Designing a minibinder against a TonB C-terminal domain

A lone tryptophan sits on a helix of the target, a TonB C-terminal domain-containing protein from Verrucomicrobiota, in a site made of helical surface and an exposed strand edge. Nothing here has been assayed: the structures and all effects on binding are a model's predictions.

Target sequence: MGRYKKMISDAIGSRWYYYVRQDMSLLNVGTLRVSFVVRQDGKIEQLKVLENTSNESFASCSVRAISDAEIPRIPPELVPLLEGGRIEIEYSFTILGN

Starting 63-residue binder: QIKPGYYRVIVEAETPPKKFDGLVATGKISVSFNVPKDLSEEERKKYKKIVKEQFGDFEEEEQ

Predicted structure:
């Protein structure tokens, strides 16, 4: 698994599990799919919900996890290779059941 | 000025289903970005190495 990809997944995932655990009784089965851009400094832009087959509580928890994630800056060696100096991400959270 | 084309680099990964506190959850990440086509062979080898180190296995699509 790639190093920076893992850092992104860990930053978002750890907050997601924390928020989901707090509101677990309010969440439905389903998938939230979101898109966003990671800037060179790690800040997130253009967060959009693309699809939600669960409920609003699930979306709220998941969006908050992304918004609050502390994503590291893009590795400097990679930045010159990127058009615009940023990367695009689609991220999906799925609850299968309890 | 002739504007170079791009390769669209695409990386996808899924997290295996995990059980926690009575839930089963999984995730998926898709990362994408453009890399200029007009790189030298040496530069292409370098960027592919960096991309593999930072994101893992990837696909390229012409733009």
């Amino acid at each position: 698994m790639g190093r920076y990809k893992k850092m992104i997944s860990d930053a978002i995932g750890s907050r997601w599990y924390y928020y989901v655990r707090q509101d677990m009784s309010l969440l439905n089965v389903g998938t939230l799919r979101v898109s966003f851009v990671v800037r060179q400094d790690g800040k997130i832009e253009q967060l959009k919900v693309l699809e939600n087959t669960s409920n609003e509580s699930f979306a709220s928890c998941s969006v908050r996890a992304i918004s609050d994630a502390e994503i590291p800056r893009i590795p400097p060696e990679l930045v010159p290779l990127l058009e615009g100096g940023r990367i695009e991400i689609e991220y999906s959270f799925t609850i299968l059941g309890n | 000025q002739i504007k170079p084309g791009y390769y669209r680099v695409i990386v996808e990964a899924e997290t295996p289903p995990k059980k926690f506190d009575g839930l089963v959850a999984t995730g998926k990440i898709s990362v994408s970005f453009n890399v200029p086509k007009d790189l030298s062979e040496e530069e292409r080898k370098k960027y592919k190495k960096i991309v593999k180190e930072q994101f893992g296995d990837f696909e390229e699509e012409e733009q």

The binder's third strand pairs its backbone with target E88, E90, S92, T94 and L96. At one end of this pairing, binder F20 rests on the target helix bearing W16. At the other, the binder's helix meets target Y4, P75 and L78. Each trial mutates the working design, meaning the best one so far, and is compared with it.

Trial 1. Q: What follows from K28→D and F33→I in the third strand, with E53→Q in the helix? A: Predicted binding is weaker, and the starting design stays. Positions 28 and 53 keep their backbone hydrogen bonds, and I33 still touches target L82 and I87, while binder F20 leaves target W16. The smaller isoleucine may fill its space less well, but the contacts single out no cause.

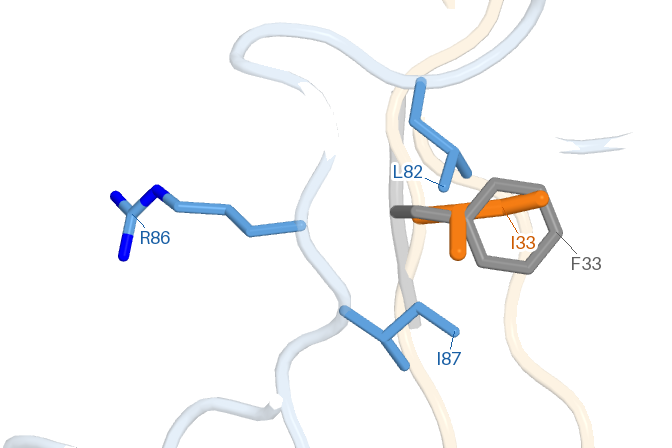
F33→I beside target L82, R86 and I87, with the old side chain in gray, the new one in orange and target residues in blue. Dashes in these pictures mark polar contacts in a single prediction; some don't hold up in repeat predictions, and the text doesn't count them.

Trial 2. Q: How does the binder fare with G22→N in a loop, V31→I in the third strand and I50→L in the helix? A: Predicted affinity increases, and all three mutations are kept. N22 adds a backbone hydrogen bond to target N98. Where valine met only target I87, the longer I31 also reaches K5 and I89. L50 keeps the same partners, target E77 and L78. The additions plausibly outweigh a lost salt bridge between binder D21 and target R21, though no mutation is isolated.

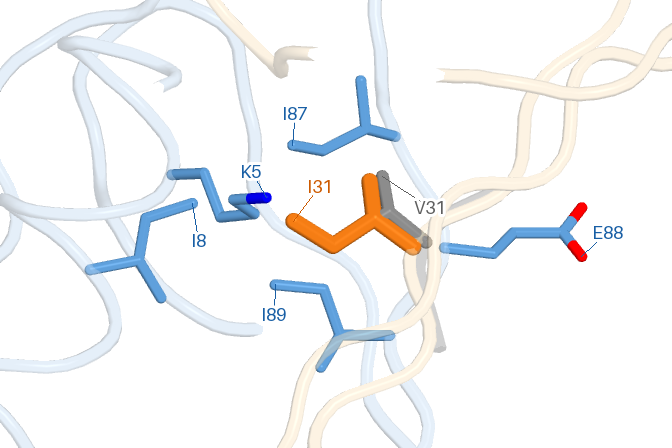
V31→I among target K5, I8, I87 and I89.

Trial 3. Q: What does G27→S, midway along the third strand, do alone? A: It is predicted to be beneficial and joins the working design. Glycine hardly reaches target Y91, whereas serine lies against it. Serine also suits a strand better than flexible glycine does, so both packing and a steadier backbone may contribute.

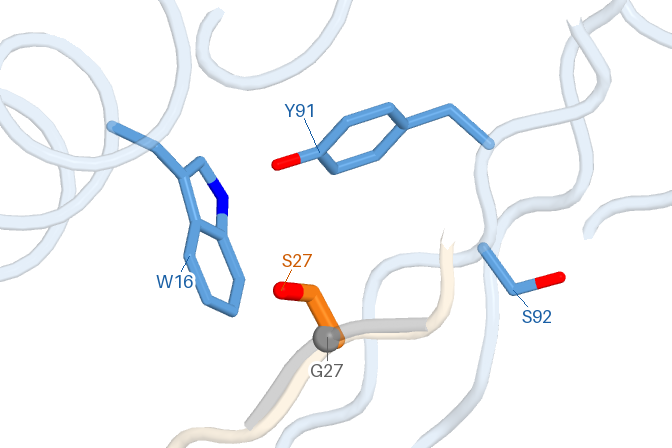
G27→S near target W16, Y91 and S92.

Trial 4. Q: What if F33→I accompanies the helix mutations E53→Q and Q54→D? A: Predicted affinity decreases, so none is kept. Q54 hydrogen-bonds to the backbone of target Y4 and touches L78. The shorter D54 does neither and brings a negative charge close to target E77. Repulsion is a reasonable suspect, but the other two mutations also appear in the unfavorable first trial.

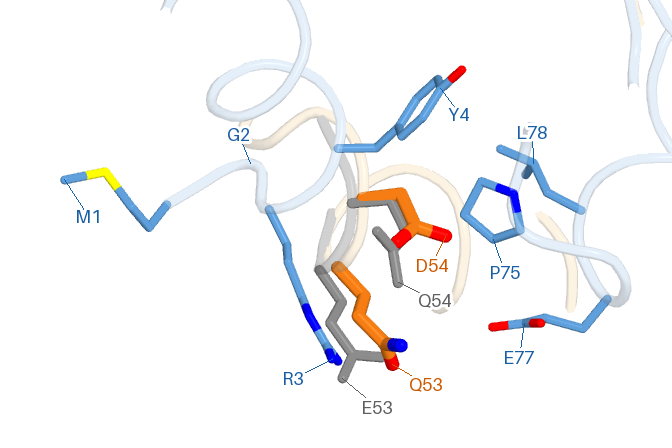
Q54→D and E53→Q with target R3, Y4, P75 and E77.

Trial 5. Q: How about S32→K in the third strand, with Q54→V and F55→Y in the helix? A: Predicted binding is much weaker, and the set is dropped. K32 gains a salt bridge to target E90, but V54 no longer packs against target Y4, and Y55 loses target I87 and the hydrogen bond to K5. Tyrosine's hydroxyl may fit this nonpolar spot poorly, and β-branched valine is generally awkward in helices.

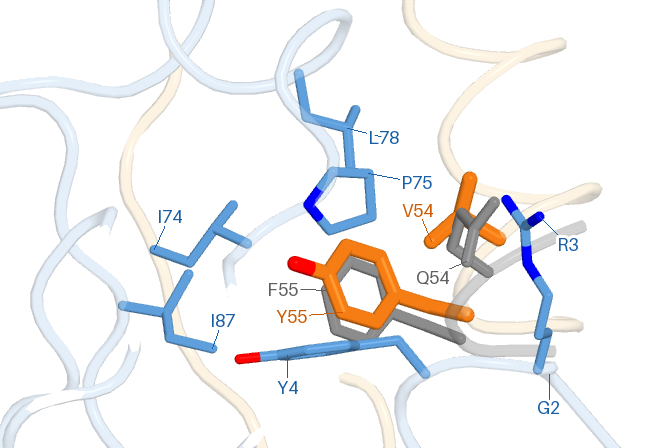
Q54→V and F55→Y among target Y4, P75, L78 and I87.

Trial 6. Q: What comes of combining third-strand V24→H and K28→T with Q54→F? A: The combination is predicted to be deleterious and is left behind. H24 and T28 preserve the strand pairing, although H24 lacks valine's contact with target N98. F54 trades glutamine's side-chain hydrogen bond for added contact with target R3 and E77. A wider footprint at one position does not ensure a better design.

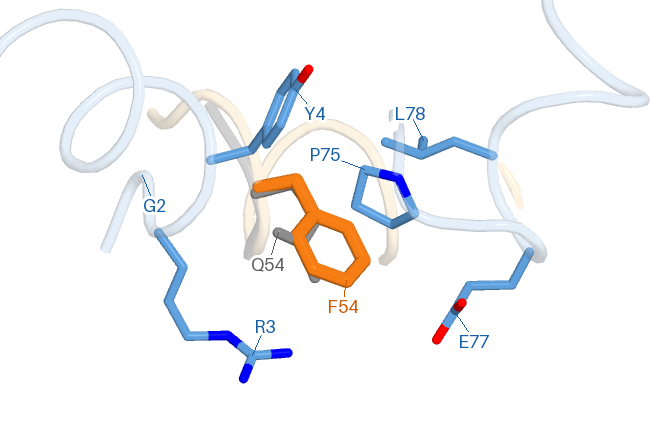
Q54→F against target R3, Y4, P75, E77 and L78.

Trial 7. Q: What happens with V35→M at the end of the third strand, plus Q54→M and F55→Y? A: Predicted affinity decreases sharply, and the working design stands. Position 35 only grazes target L81 in either form. M54 loses packing against target Y4, and Y55 again loses target I87. Two large setbacks now share F55→Y, which casts suspicion on the hydroxyl, though both also change position 54.

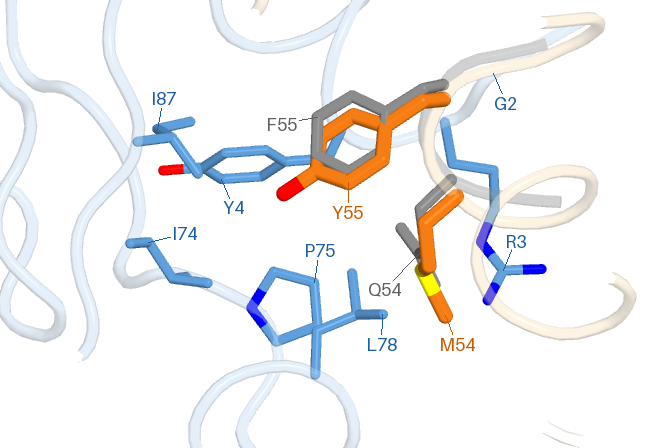
Q54→M and F55→Y beside target Y4, P75, L78 and I87.

Trial 8. Q: What is the effect of K28→H alone? A: It is predicted to be neutral, and lysine stays. Both residues make the same backbone hydrogen bond with target S92. Such a bond does not involve the side chain, which probably explains why the exchange is tolerated.

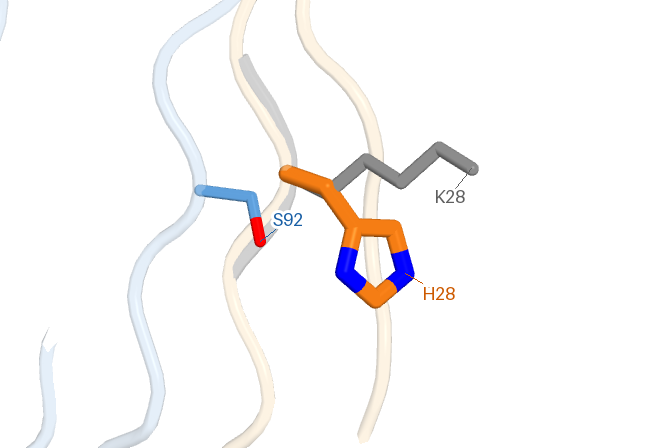
K28→H next to target S92.

Trial 9. Q: And Q54→F alone? A: Predicted binding is about the same, so it is not adopted. The ring again adds target R3 and E77 while giving up glutamine's hydrogen bond to the Y4 backbone, and binder L50 slips off target L78. Gains and losses may cancel. This suggests that trial 6 suffers from V24→H, K28→T or the combination.

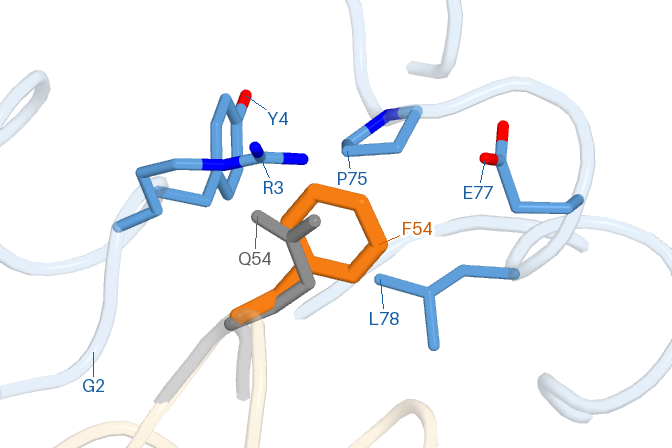
Q54→F with target R3, Y4, P75, E77 and L78.

Trial 10. Q: How does the helix respond to K52→L, E53→D and F55→V? A: Predicted binding is weaker, and all three are discarded. L52 picks up target M1, and both L52 and D53 form backbone bonds with target G2. However, V55 largely gives up the packing that F55 makes against target Y4, L78 and I87. New contacts at the chain's tip apparently cannot replace that large hydrophobic ring.

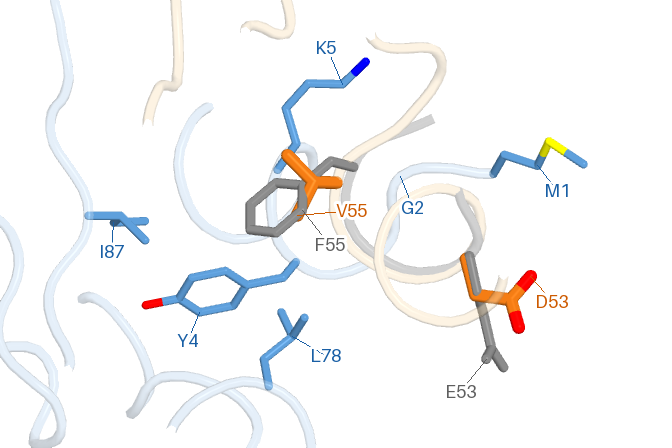
F55→V and E53→D near target G2, Y4, L78 and I87.

Trial 11. Q: What do A25→L and S30→R in the third strand bring together with Q54→L? A: Predicted binding is stronger, and all three enter the working design. Alanine touches target W16 and Y17, while L25 extends to V20 and I95 as well. R30 simply keeps the backbone bond to target E90. L54 loses glutamine's side-chain hydrogen bond but still covers target Y4, P75 and L78. Elsewhere, binder S27 gains a hydrogen bond to target Y91, and binder E53 a salt bridge to target R3. Fuller hydrophobic packing is a likely contributor, but the credit belongs to the set.

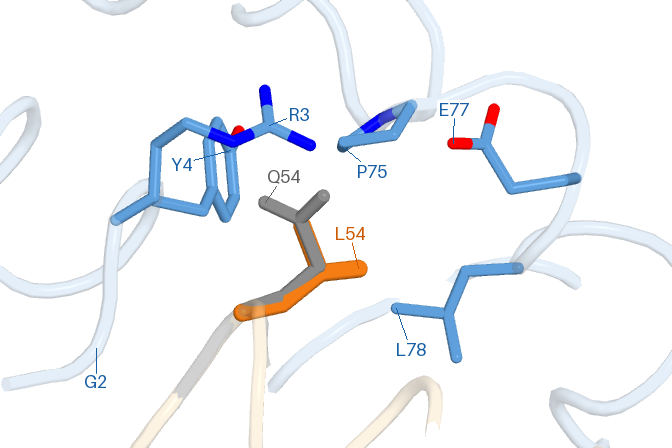
Q54→L among target Y4, P75, E77 and L78.

Trial 12. Q: What does V24→I do in the third strand? A: Predicted affinity is essentially unchanged, and valine remains. The backbone bond to target L96 persists, and the extra carbon finds no new partner.

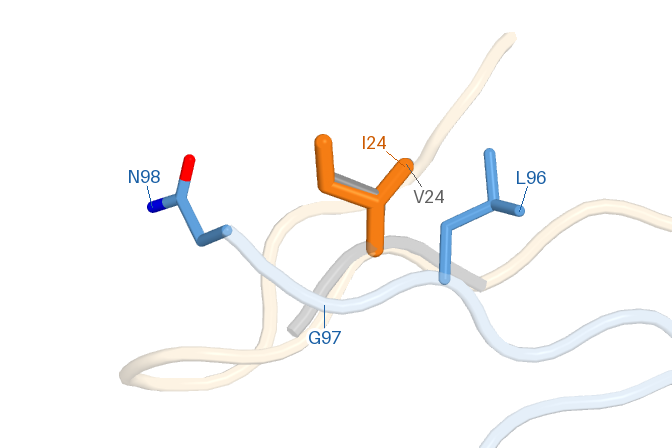
V24→I beside target L96, G97 and N98.

Trial 13. Q: Suppose V24→I comes with K3→P in a loop and A13→G in the first strand? A: The trio is predicted to be neutral and is not retained. I24 now touches target N98, and P3 brushes target E83, where lysine had no lasting contact. G13 mostly lets go of target K5, but binder V11, E12 and I29 engage it, perhaps compensating.

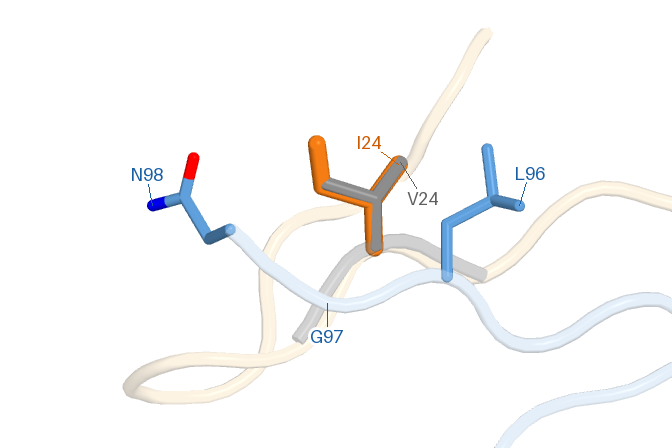
V24→I with target L96, G97 and N98.

Trial 14. Q: What about F20→I in the second strand, with V24→I and N34→D in the third? A: Predicted binding holds level, leaving the working design as it is. F20 spans target Y17, V20, R21 and M24, of which I20 keeps only R21. D34 loses a hydrogen bond to target E83 but retains the backbone one, and I24 adds target N98. The contacts do not explain why the losses cost so little.

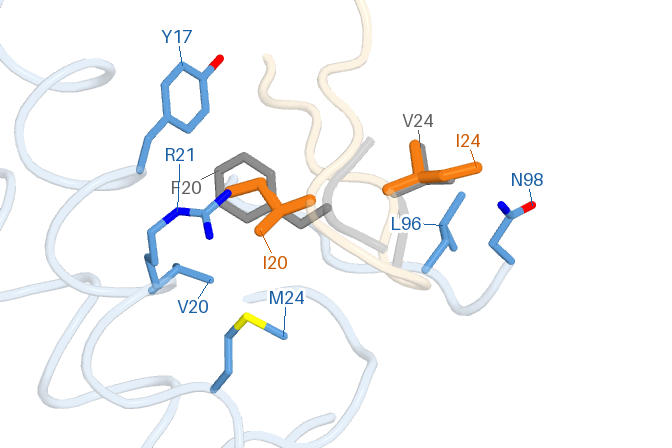
F20→I and V24→I near target Y17, R21, M24, L96 and N98.

Trial 15. Q: How does F20→I behave by itself? A: It is predicted to be neutral, and phenylalanine stays. Isoleucine holds target R21 and M24 while releasing Y17 and V20. A smaller hydrophobic side chain seems sufficient on this part of the helix.

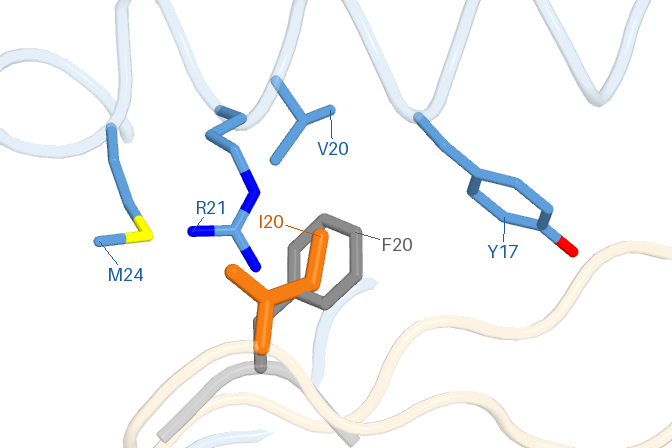
F20→I against target Y17, V20, R21 and M24.

Trial 16. Q: And K3→P by itself? A: Predicted affinity stays about the same, and the mutation is not carried forward. Lysine has no steady partner, and proline only skims target E83. This loop position is probably too peripheral for the exchange to matter.

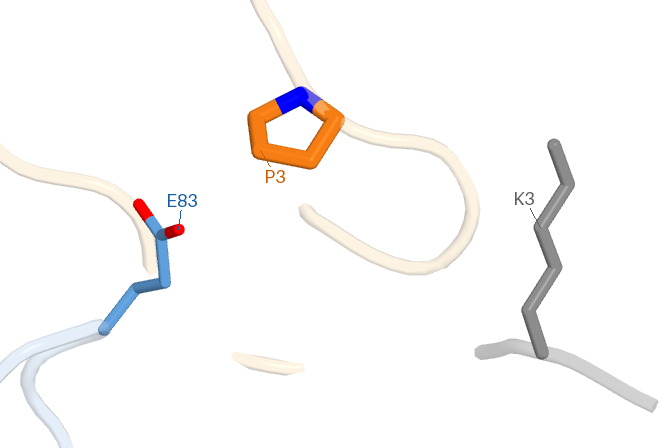
K3→P near target E83, with the old binder laid onto the new pose.

Trial 17. Q: What happens when N22→G, S27→G and L50→I restore three starting residues? A: Predicted affinity decreases, so the reversions are rejected. G22 loses the backbone bond to target N98, and G27 loses both packing and hydrogen bonding with target Y91. I50 still meets target E77 and L78. The glycines look the likelier cause, in agreement with trial 3 for position 27.

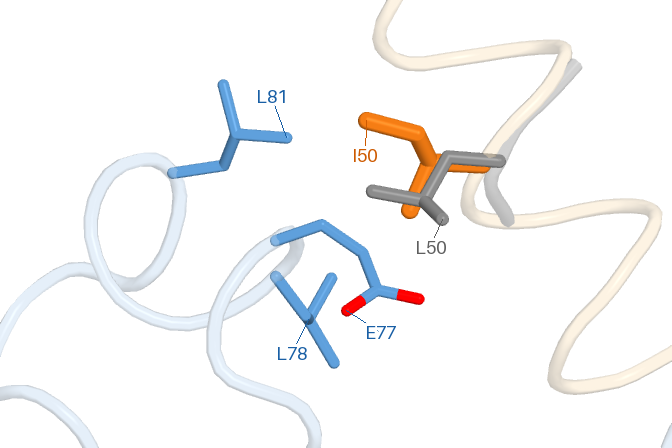
L50→I beside target E77, L78 and L81.

Trial 18. Q: How does the third strand take L23→Y, L25→P and I31→T? A: The set is predicted to be strongly deleterious and is dropped. Y23 adds target V29 to M24 and I95, but P25 loses target V20 and I95, and polar T31 scarcely reaches target K5 and I89. Proline also lacks a backbone NH and tends to distort strands. Thinner hydrophobic packing and a disturbed strand could both contribute.

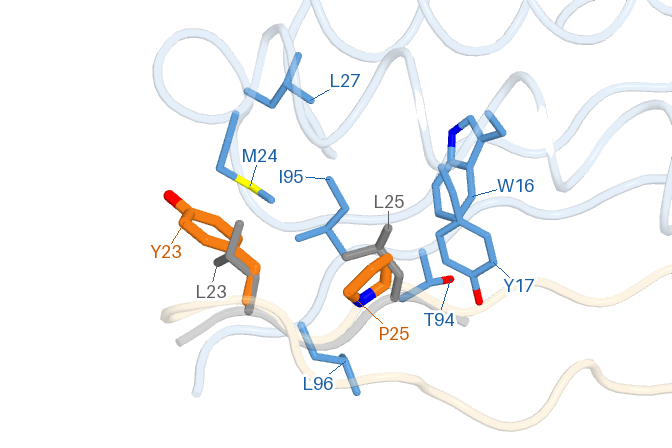
L23→Y and L25→P among target W16, Y17, M24 and I95.

Trial 19. Q: What results from K18→D and F20→S in the second strand, along with K28→D? A: Predicted binding is far weaker, and none is kept. D18 still touches target Y17 and D28 still pairs with target S92, but S20 replaces broad packing with a hydrogen bond to target R21. Losing hydrophobic cover may be costly, as may the two charge reversals, since the target's pairing strand carries acidic E88 and E90.

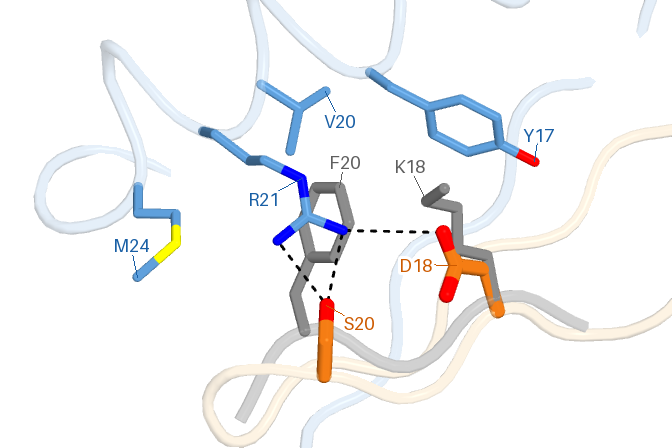
F20→S and K18→D with target Y17, V20, R21 and M24.

The best design is the one from trial 11, carrying G22→N, A25→L, G27→S, S30→R, V31→I, I50→L and Q54→L. Its predicted binding is far stronger than that of the start, and its interface is modelled with confidence.

Final sequence: QIKPGYYRVIVEAETPPKKFDNLVLTSKIRISFNVPKDLSEEERKKYKKLVKELFGDFEEEEQ

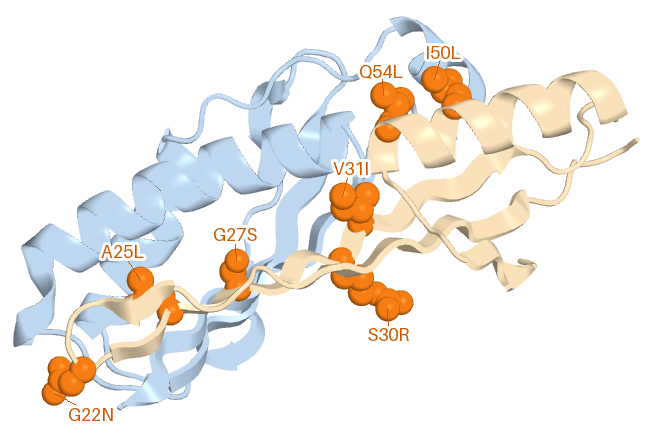
The whole final complex, with the target in pale blue, the binder in pale orange and side chains that differ from the start as orange spheres.

The predictions favor a binder strand paired along the target's edge, with backbone bonds running from binder N22 to N34. Its side chains should fill the neighboring surface: leucine at 25 against target W16, Y17, V20 and I95, serine at 27 against target Y91, isoleucines at 29 and 31 around target I89, and phenylalanine at 33 by target L82 and I87. Of the gains, only that from serine at 27 is shown in isolation.

On the flanks, the predictions favor a hydrophobic residue at binder position 20, either phenylalanine or isoleucine, and phenylalanine at 55 against target Y4, L78 and I87. Position 54 accommodates glutamine, phenylalanine or leucine. The changes to avoid, all inferred from grouped mutations, are tyrosine or valine at 55, aspartate at 54 near target E77, aspartate at 28, proline within the paired strand, and small polar residues at 20 or 31.